Biochemist: The target is the cadmium efflux system accessory protein from Chlorobiales, or possibly one domain of it.

Target sequence: MGKKIVIEEDEVKKWNLKMPDEMLSVVSNRFKLLSEPMRLKILRALCEHERTVQDIVNEVGASQANISKHLALMHDNGVVNRRKEGLKCYYRISDDSIIFACYLISKSVVENLQDRLSWLQKVDSDLSS

Starting binder: SEALDELEQFADDMLEDAIDLYNEFVDDVRALAAAAAAAGDEDVDPGRVAGVTVSEMYDIGDDYLQWAIFPYRRIRRYVERRRQ

This is the structural model for those sequences.
Amino acid sequence: MGKKIVIEEDEVKKWNLKMPDEMLSVVSNRFKLLSEPMRLKILRALCEHERTVQDIVNEVGASQANISKHLALMHDNGVVNRRKEGLKCYYRISDDSIIFACYLISKSVVENLQDRLSWLQKVDSDLSS
Amino acid sequence: SEALDELEQFADDMLEDAIDLYNEFVDDVRALAAAAAAAGDEDVDPGRVAGVTVSEMYDIGDDYLQWAIFPYRRIRRYVERRRQ
């Protein structure tokens, strides 16, 4: 059993709660993995269940070499895991935070568009009356 | 199991909220397109003022709903596995 440190809530509130530079670099690198549309397509294809490289190729429609390169990068960064079964290699998402991030960002995109549409409808109604 | 019940409820609520937003968004896109057609402005895509076409708005809505389903199913599978 390692050291157990008891931290009281009022002590946490007094902490200088800024993110250190090392954490900023790690967070930045994680966002760089999400900034590539091909990797987002691969992740979308993996959301339901694990898939082989060929299954991903068929779903996404890019070259096997391109998809294998992106899968290797995501595997090296802990975003996907791979396992072998016979002659096939299966990939699956290992970092669920990415799925939630994609959902939250897409929700924000829709909400921003919804706000613009609601504003346009209000302006049009005011002018027509 | 109490925590699992709460996690399951959170997932159901999240998906319901996503469906509600999707439906409201689609209704607003349809209203915009219908207003443009009634005004005879079919040559100009009415979505330009929002920075996207009407077709792209529908695609964005569908993609949003698809992205909402994935975390929902992740939570449901986790709860199912923990109950077995």

Structural biologist: Every structure and binding effect here is a prediction, with nothing measured at the bench.

Biochemist: In the first trial, is the binder's V52L+Q66E+F70Y variant predicted to bind better?

Structural biologist: No, comparably, so the starting design remains the reference. In the binder's loop, L52 meets target L113, which valine only grazes. On its second helix, Y70 keeps target C47 and E48 but loses R44, and E66 gives up a faint R44 contact. Gains and losses may cancel.

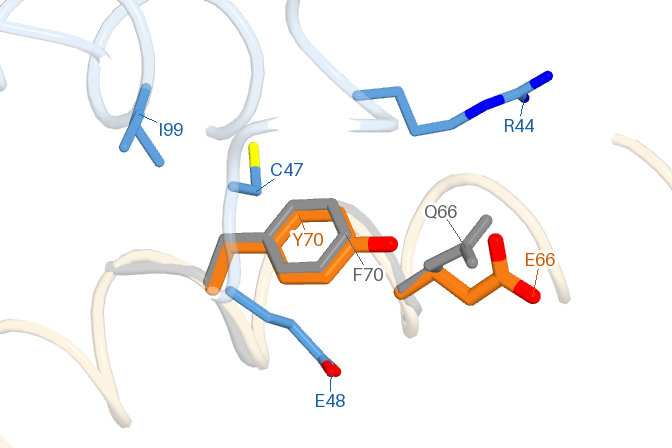
F70Y and Q66E near target R44, C47 and E48, with old side chains gray, new ones orange and target residues blue. Each close-up shows one of several predicted models, with close polar atoms joined by dashes; only those that persist from model to model count as bonds in the text.

Biochemist: What should F25L do to target engagement?

Structural biologist: Probably nothing, and it is not kept. F25, on the binder's first helix, covers target V110, L113, Q114 and L117. Leucine reaches only the first two, while binder M57 picks up L113. A smaller hydrophobic side chain seems tolerable here.

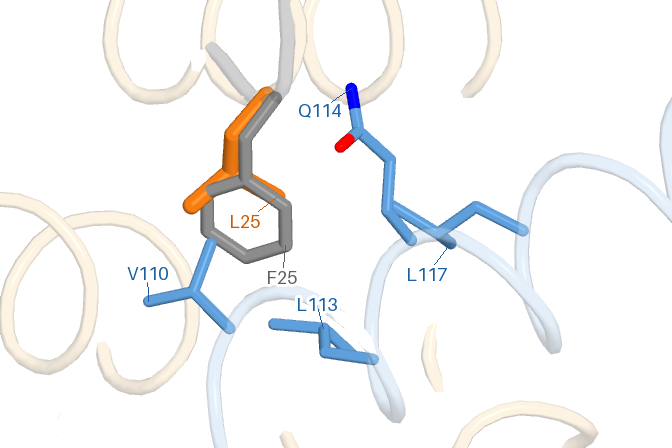
F25L beside target V110, L113, Q114 and L117.

Biochemist: Which is expected to bind more tightly, D28P+A68G+R73Y or the reference?

Structural biologist: The reference. Binder position 28 loses its hydrogen bond to target Q114 and its contact with L117, G68 scarcely reaches target Y103, and Y73 forfeits the salt bridge to target E48. Proline and glycine also tend to destabilize helices, so any of the three could contribute.

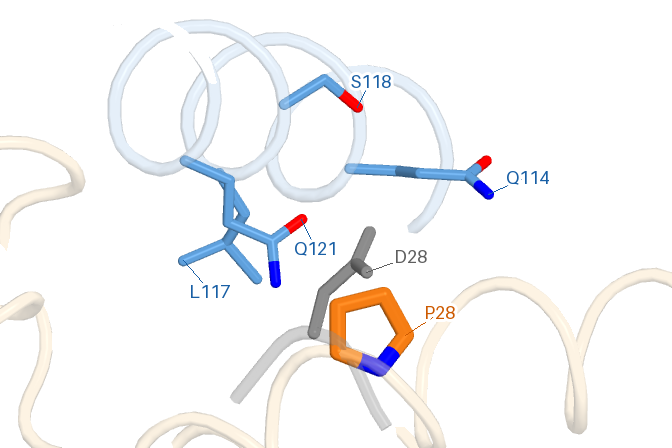
D28P with target Q114, L117 and Q121.

Biochemist: Does M14I+L32M+V52I improve predicted binding?

Structural biologist: No, it comes out level and is set aside. Binder I14 touches target Y103 as methionine does, while M32 and I52 make fuller contact with target L117 and L113, respectively. That extra hydrophobic contact brings no evident benefit.

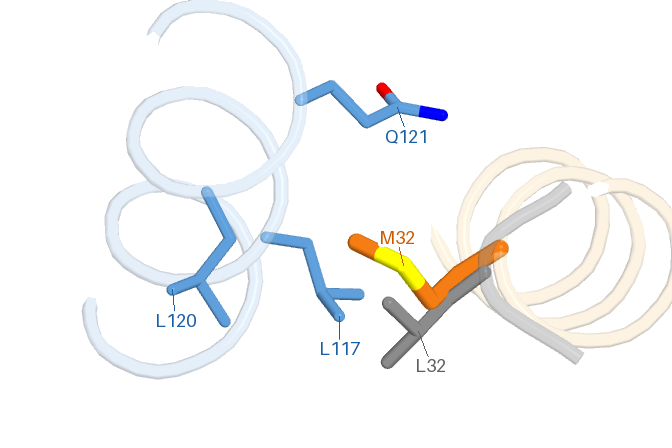
L32M near target L117, L120 and Q121.

Biochemist: What consequence do you predict for D63P?

Structural biologist: Much weaker engagement, with no reliable placement of the binder. Its D63 normally forms a salt bridge with target R44. Proline removes the charge and a backbone hydrogen bond within the second helix, and either loss could matter.

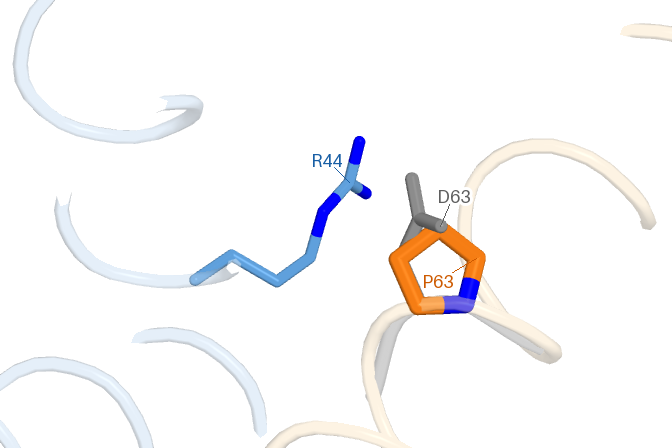
D63P and target R44.

Biochemist: Between L21E+A50N+Y64W and the reference, which should bind more tightly?

Structural biologist: The reference, by far, and the variant's binding arrangement is uncertain. In the reference, binder L21 lies against target V110 and E111, A50 against R116, and Y64 against Y103, S106, K107 and V110. Glutamate might repel E111, or tryptophan might crowd its site, but the effects cannot be separated.

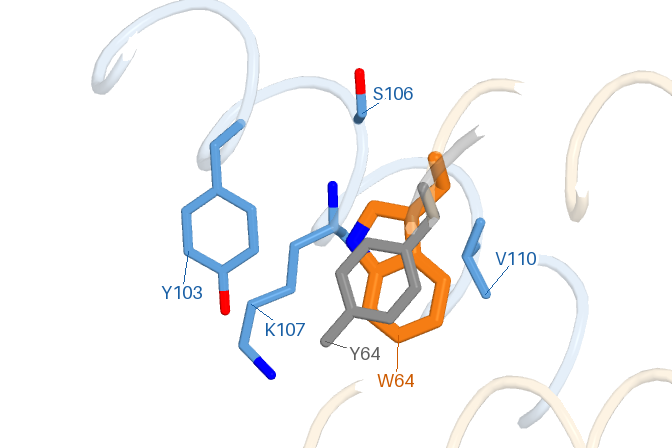
Y64W with target Y103, S106, K107 and V110.

Biochemist: Is D28S+A35R+Y64F predicted to be the better binder?

Structural biologist: Yes, and it becomes the reference. Binder S28 preserves the Q114 hydrogen bond and L117 contact without a charge. R35, on the first helix, just reaches target Q121 and D124, where alanine makes no lasting contact. F64 keeps all four of tyrosine's neighbours, so the hydroxyl looks dispensable. No one substitution can take the credit.

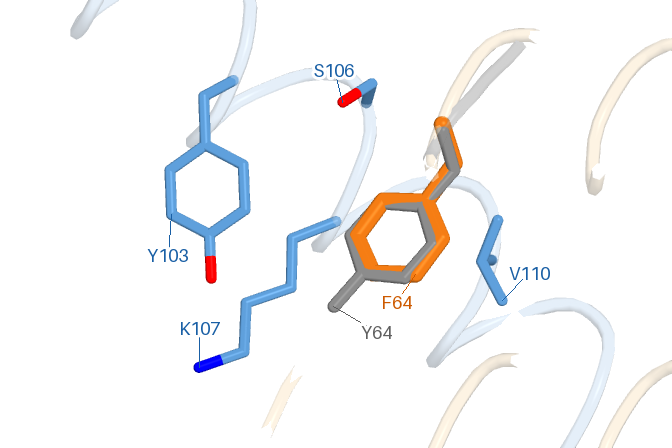
Y64F amid target Y103, S106, K107 and V110.

Biochemist: How should F25M+D63K+R74F affect engagement?

Structural biologist: It probably weakens it greatly. Binder M25 retains L113 and a backbone hydrogen bond to Q114, but loses the ring's wider coverage. K63 puts a positive charge near target R44, and F74 still touches target D96 but cannot pair with its charge. Losing both salt bridges is a plausible cause.

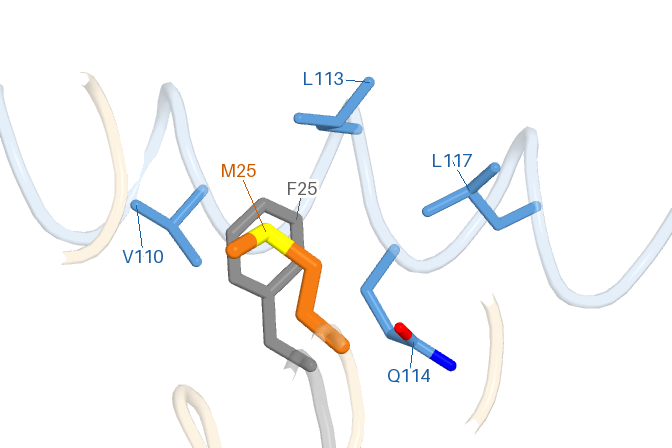
F25M near target V110, L113, Q114 and L117.

Biochemist: Which has the tighter predicted binding, A31Q or the reference?

Structural biologist: Neither, so alanine stays. Both side chains on the binder's first helix merely brush target Q121, suggesting a peripheral position.

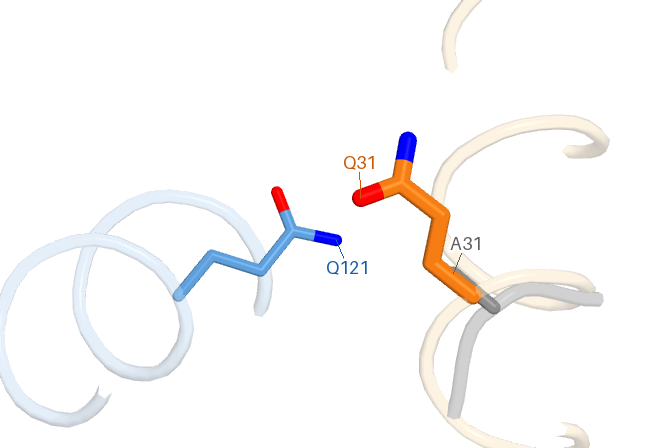
A31Q beside target Q121.

Biochemist: Would S28Y+G47L+D63W be expected to bind better?

Structural biologist: No, far worse. Binder Y28 rests against target Q114 and S118 but lacks serine's hydrogen bond. In the loop, L47 reaches target L117, while binder F25 loses that contact. W63 touches target R44 without a salt bridge. Added bulk apparently fails to replace the polar pairings.

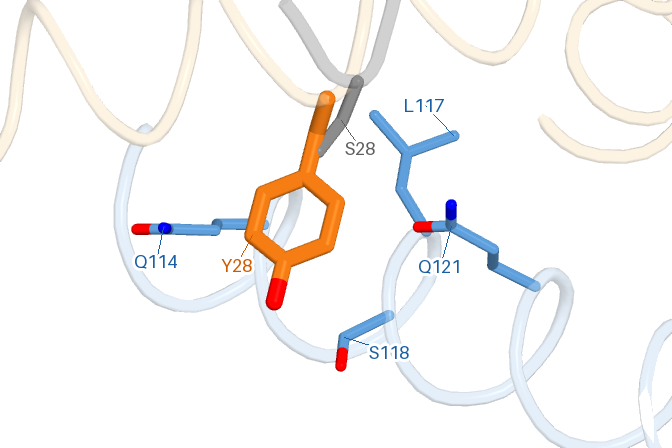
S28Y with target Q114, L117 and S118.

Biochemist: What is the likely effect of M57Y+A68P+I75V?

Structural biologist: Much weaker predicted engagement, with no dependable model of the complex. These positions on the binder's second helix normally meet target L117, Y103 and F100, respectively. A proline within that helix is a reasonable suspect, though it is not isolated.

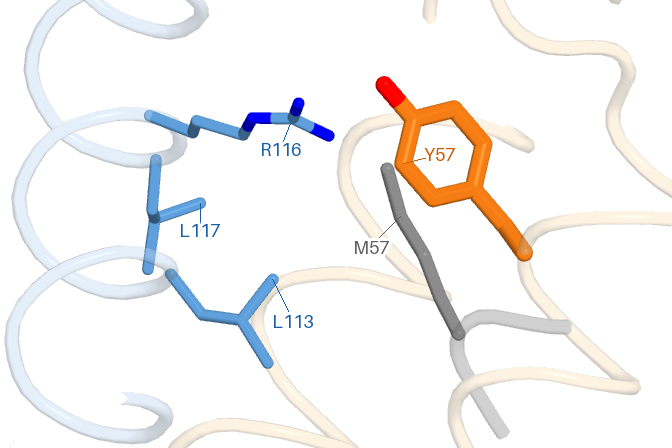
M57Y near target L113, R116 and L117.

Biochemist: Which should hold the target more tightly, P71A or the reference?

Structural biologist: P71A, which becomes the new reference. Binder A71 keeps target F100 and Y103 and gives up I99. Meanwhile, binder W67 gains I99 and Y103, and R74 gains F100. Replacing proline may relax the second helix and let those neighbours settle closer.

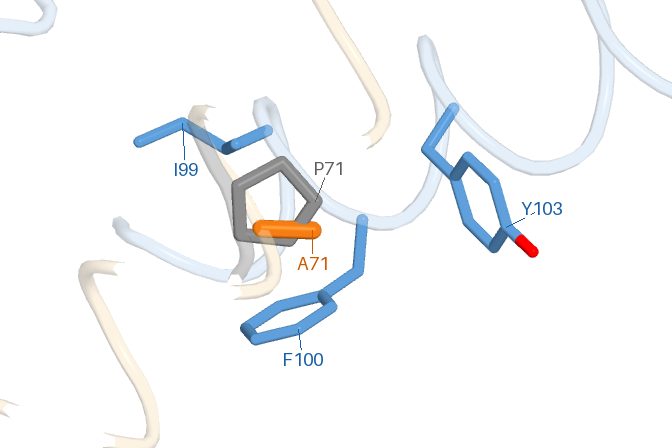
P71A beside target I99, F100 and Y103.

Biochemist: Is F64I predicted to improve binding?

Structural biologist: No, it comes out far worse. Binder I64 touches the same four target residues, Y103, S106, K107 and V110, although F70 loses target R44 and A71 loses Y103. I infer that a flat ring seats this helix better than a branched side chain does.

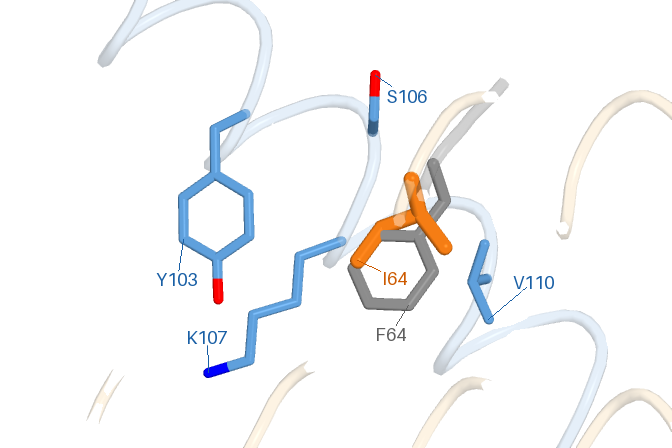
F64I among target Y103, S106, K107 and V110.

Biochemist: What would A68V do to engagement?

Structural biologist: Probably weaken it. Both binder side chains touch target Y103, so the contacts do not explain the drop. Alanine favors a helix more than valine, glycine or proline does, which fits every variant at this position.

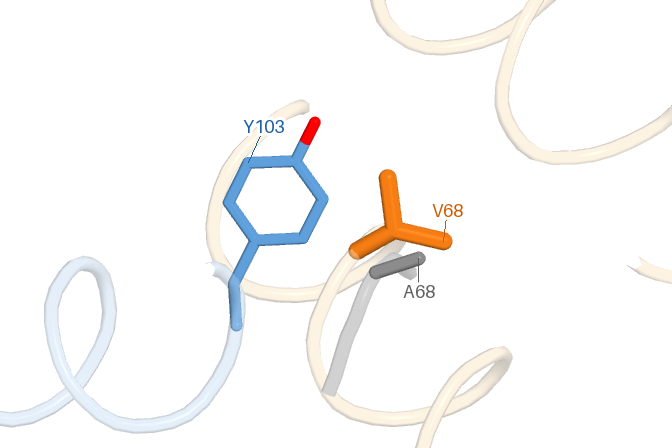
A68V next to target Y103.

Biochemist: Compare I60G+A71F+I75F with the reference: which is predicted to bind more tightly?

Structural biologist: The reference. Binder G60 gives up isoleucine's contacts with target V109 and L113, F71 keeps F100 but loses Y103, and F75 no longer holds F100. Binder W67 also loses target C47. Hydrophobic contact thins along the second helix despite the two added rings.

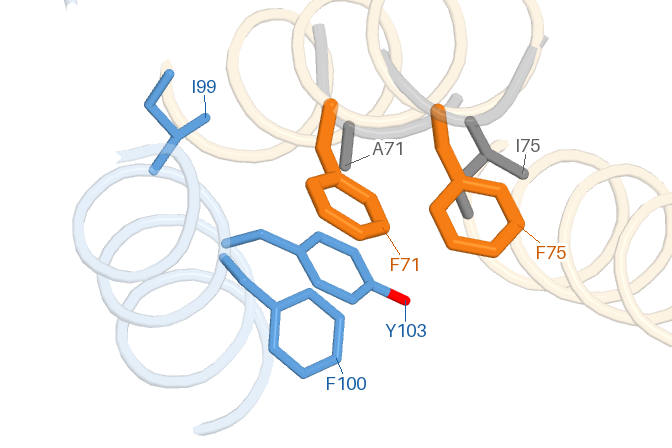
A71F and I75F near target I99, F100 and Y103.

Biochemist: Is S28N+F64L+A71V expected to be the better binder?

Structural biologist: No, far worse, and the binder shifts on the target. Its N28 moves to target L120 and loses the Q114 hydrogen bond, L64 moves to N112 and L113, and V71 to C102 and I105. With the whole interface displaced, blame is hard to assign.

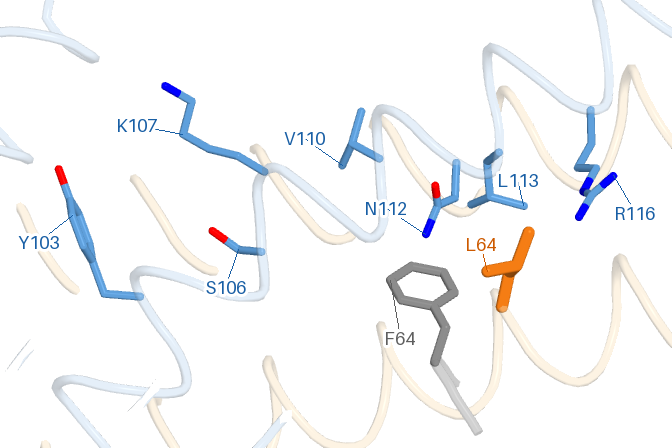
F64L with target Y103, V110, N112 and L113.

Biochemist: And the predicted consequence of A71I?

Structural biologist: Much weaker engagement, again with a displaced binder. Its I71 meets target I105 and S106 instead of F100 and Y103, while W67 loses target C47, F70 loses E48, and F25 loses its backbone hydrogen bond to Q114. The site seems to accommodate branched bulk poorly, consistent with the shift in the valine variant.

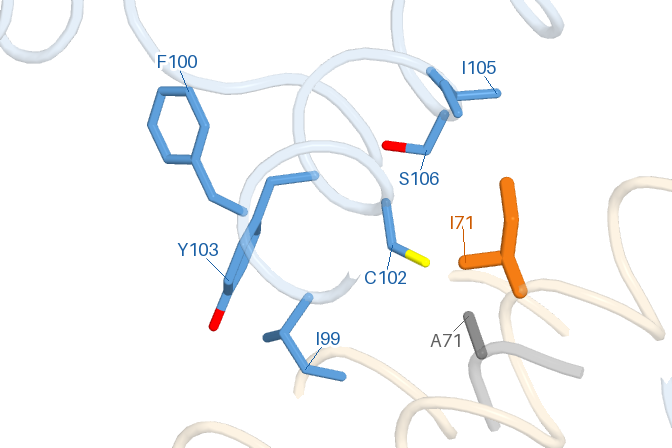
A71I with target F100, Y103, I105 and S106.

Biochemist: Which should bind more tightly, F25I+F64Y+A71G or the reference?

Structural biologist: The reference, by a wide margin. Binder I25 loses target L117 and the backbone hydrogen bond to Q114, while Y64 keeps the ring's contacts. G71 only skims target I99 and F100. Alanine's methyl group may be needed for both packing and helix stability, but glycine is not tested alone.

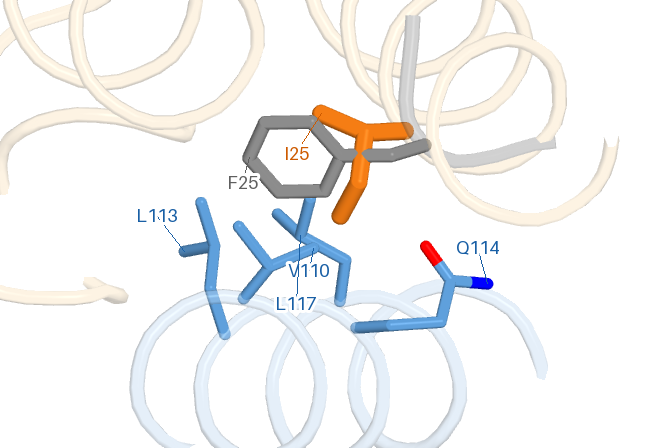
F25I beside target V110, L113, Q114 and L117.

Biochemist: Which design is best overall?

Structural biologist: The one carrying D28S+A35R+Y64F+P71A. It is predicted to bind far better than the start, with a confidently modelled interface in which binder R35 forms a salt bridge with target D124.

Final binder: SEALDELEQFADDMLEDAIDLYNEFVDSVRALAARAAAAGDEDVDPGRVAGVTVSEMYDIGDDFLQWAIFAYRRIRRYVERRRQ

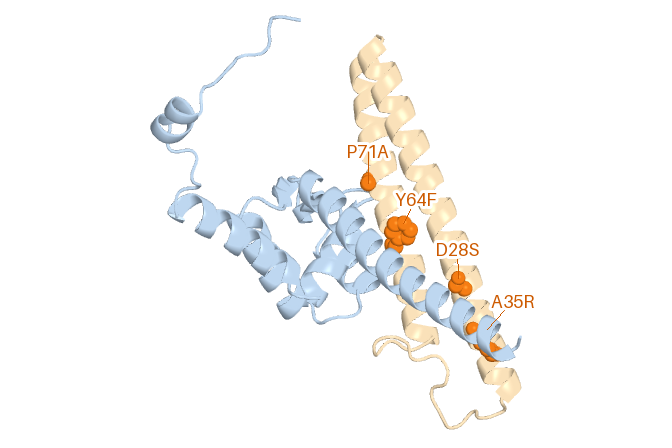
The final complex, with the target pale blue, the binder pale orange and side chains that differ from the start as orange spheres.

Biochemist: What does this target want from a binder?

Structural biologist: The predictions favor two intact helices presenting a hydrophobic face edged with polar partners. Binder L21, F25, M57 and I60 cover the target stretch from V109 to L117, with leucine tolerated at 25. Binder position 64 suits an aromatic ring near target Y103 and V110, W67 spans target L43, C47, I99 and Y103, and F70 lies beside C47 and E48. Alanine is preferred at binder positions 68 and 71, against target Y103.

Around that face, the favored design pairs binder D63 with target R44, R73 with E48, R74 with D96 and R35 with D124, while S28 hydrogen-bonds to Q114. Most of these pairings are changed only alongside other substitutions, so their individual worth is uncertain. The predictions argue against proline in the second helix, branched side chains at 64, 68 or 71, and trading salt bridges for bulk.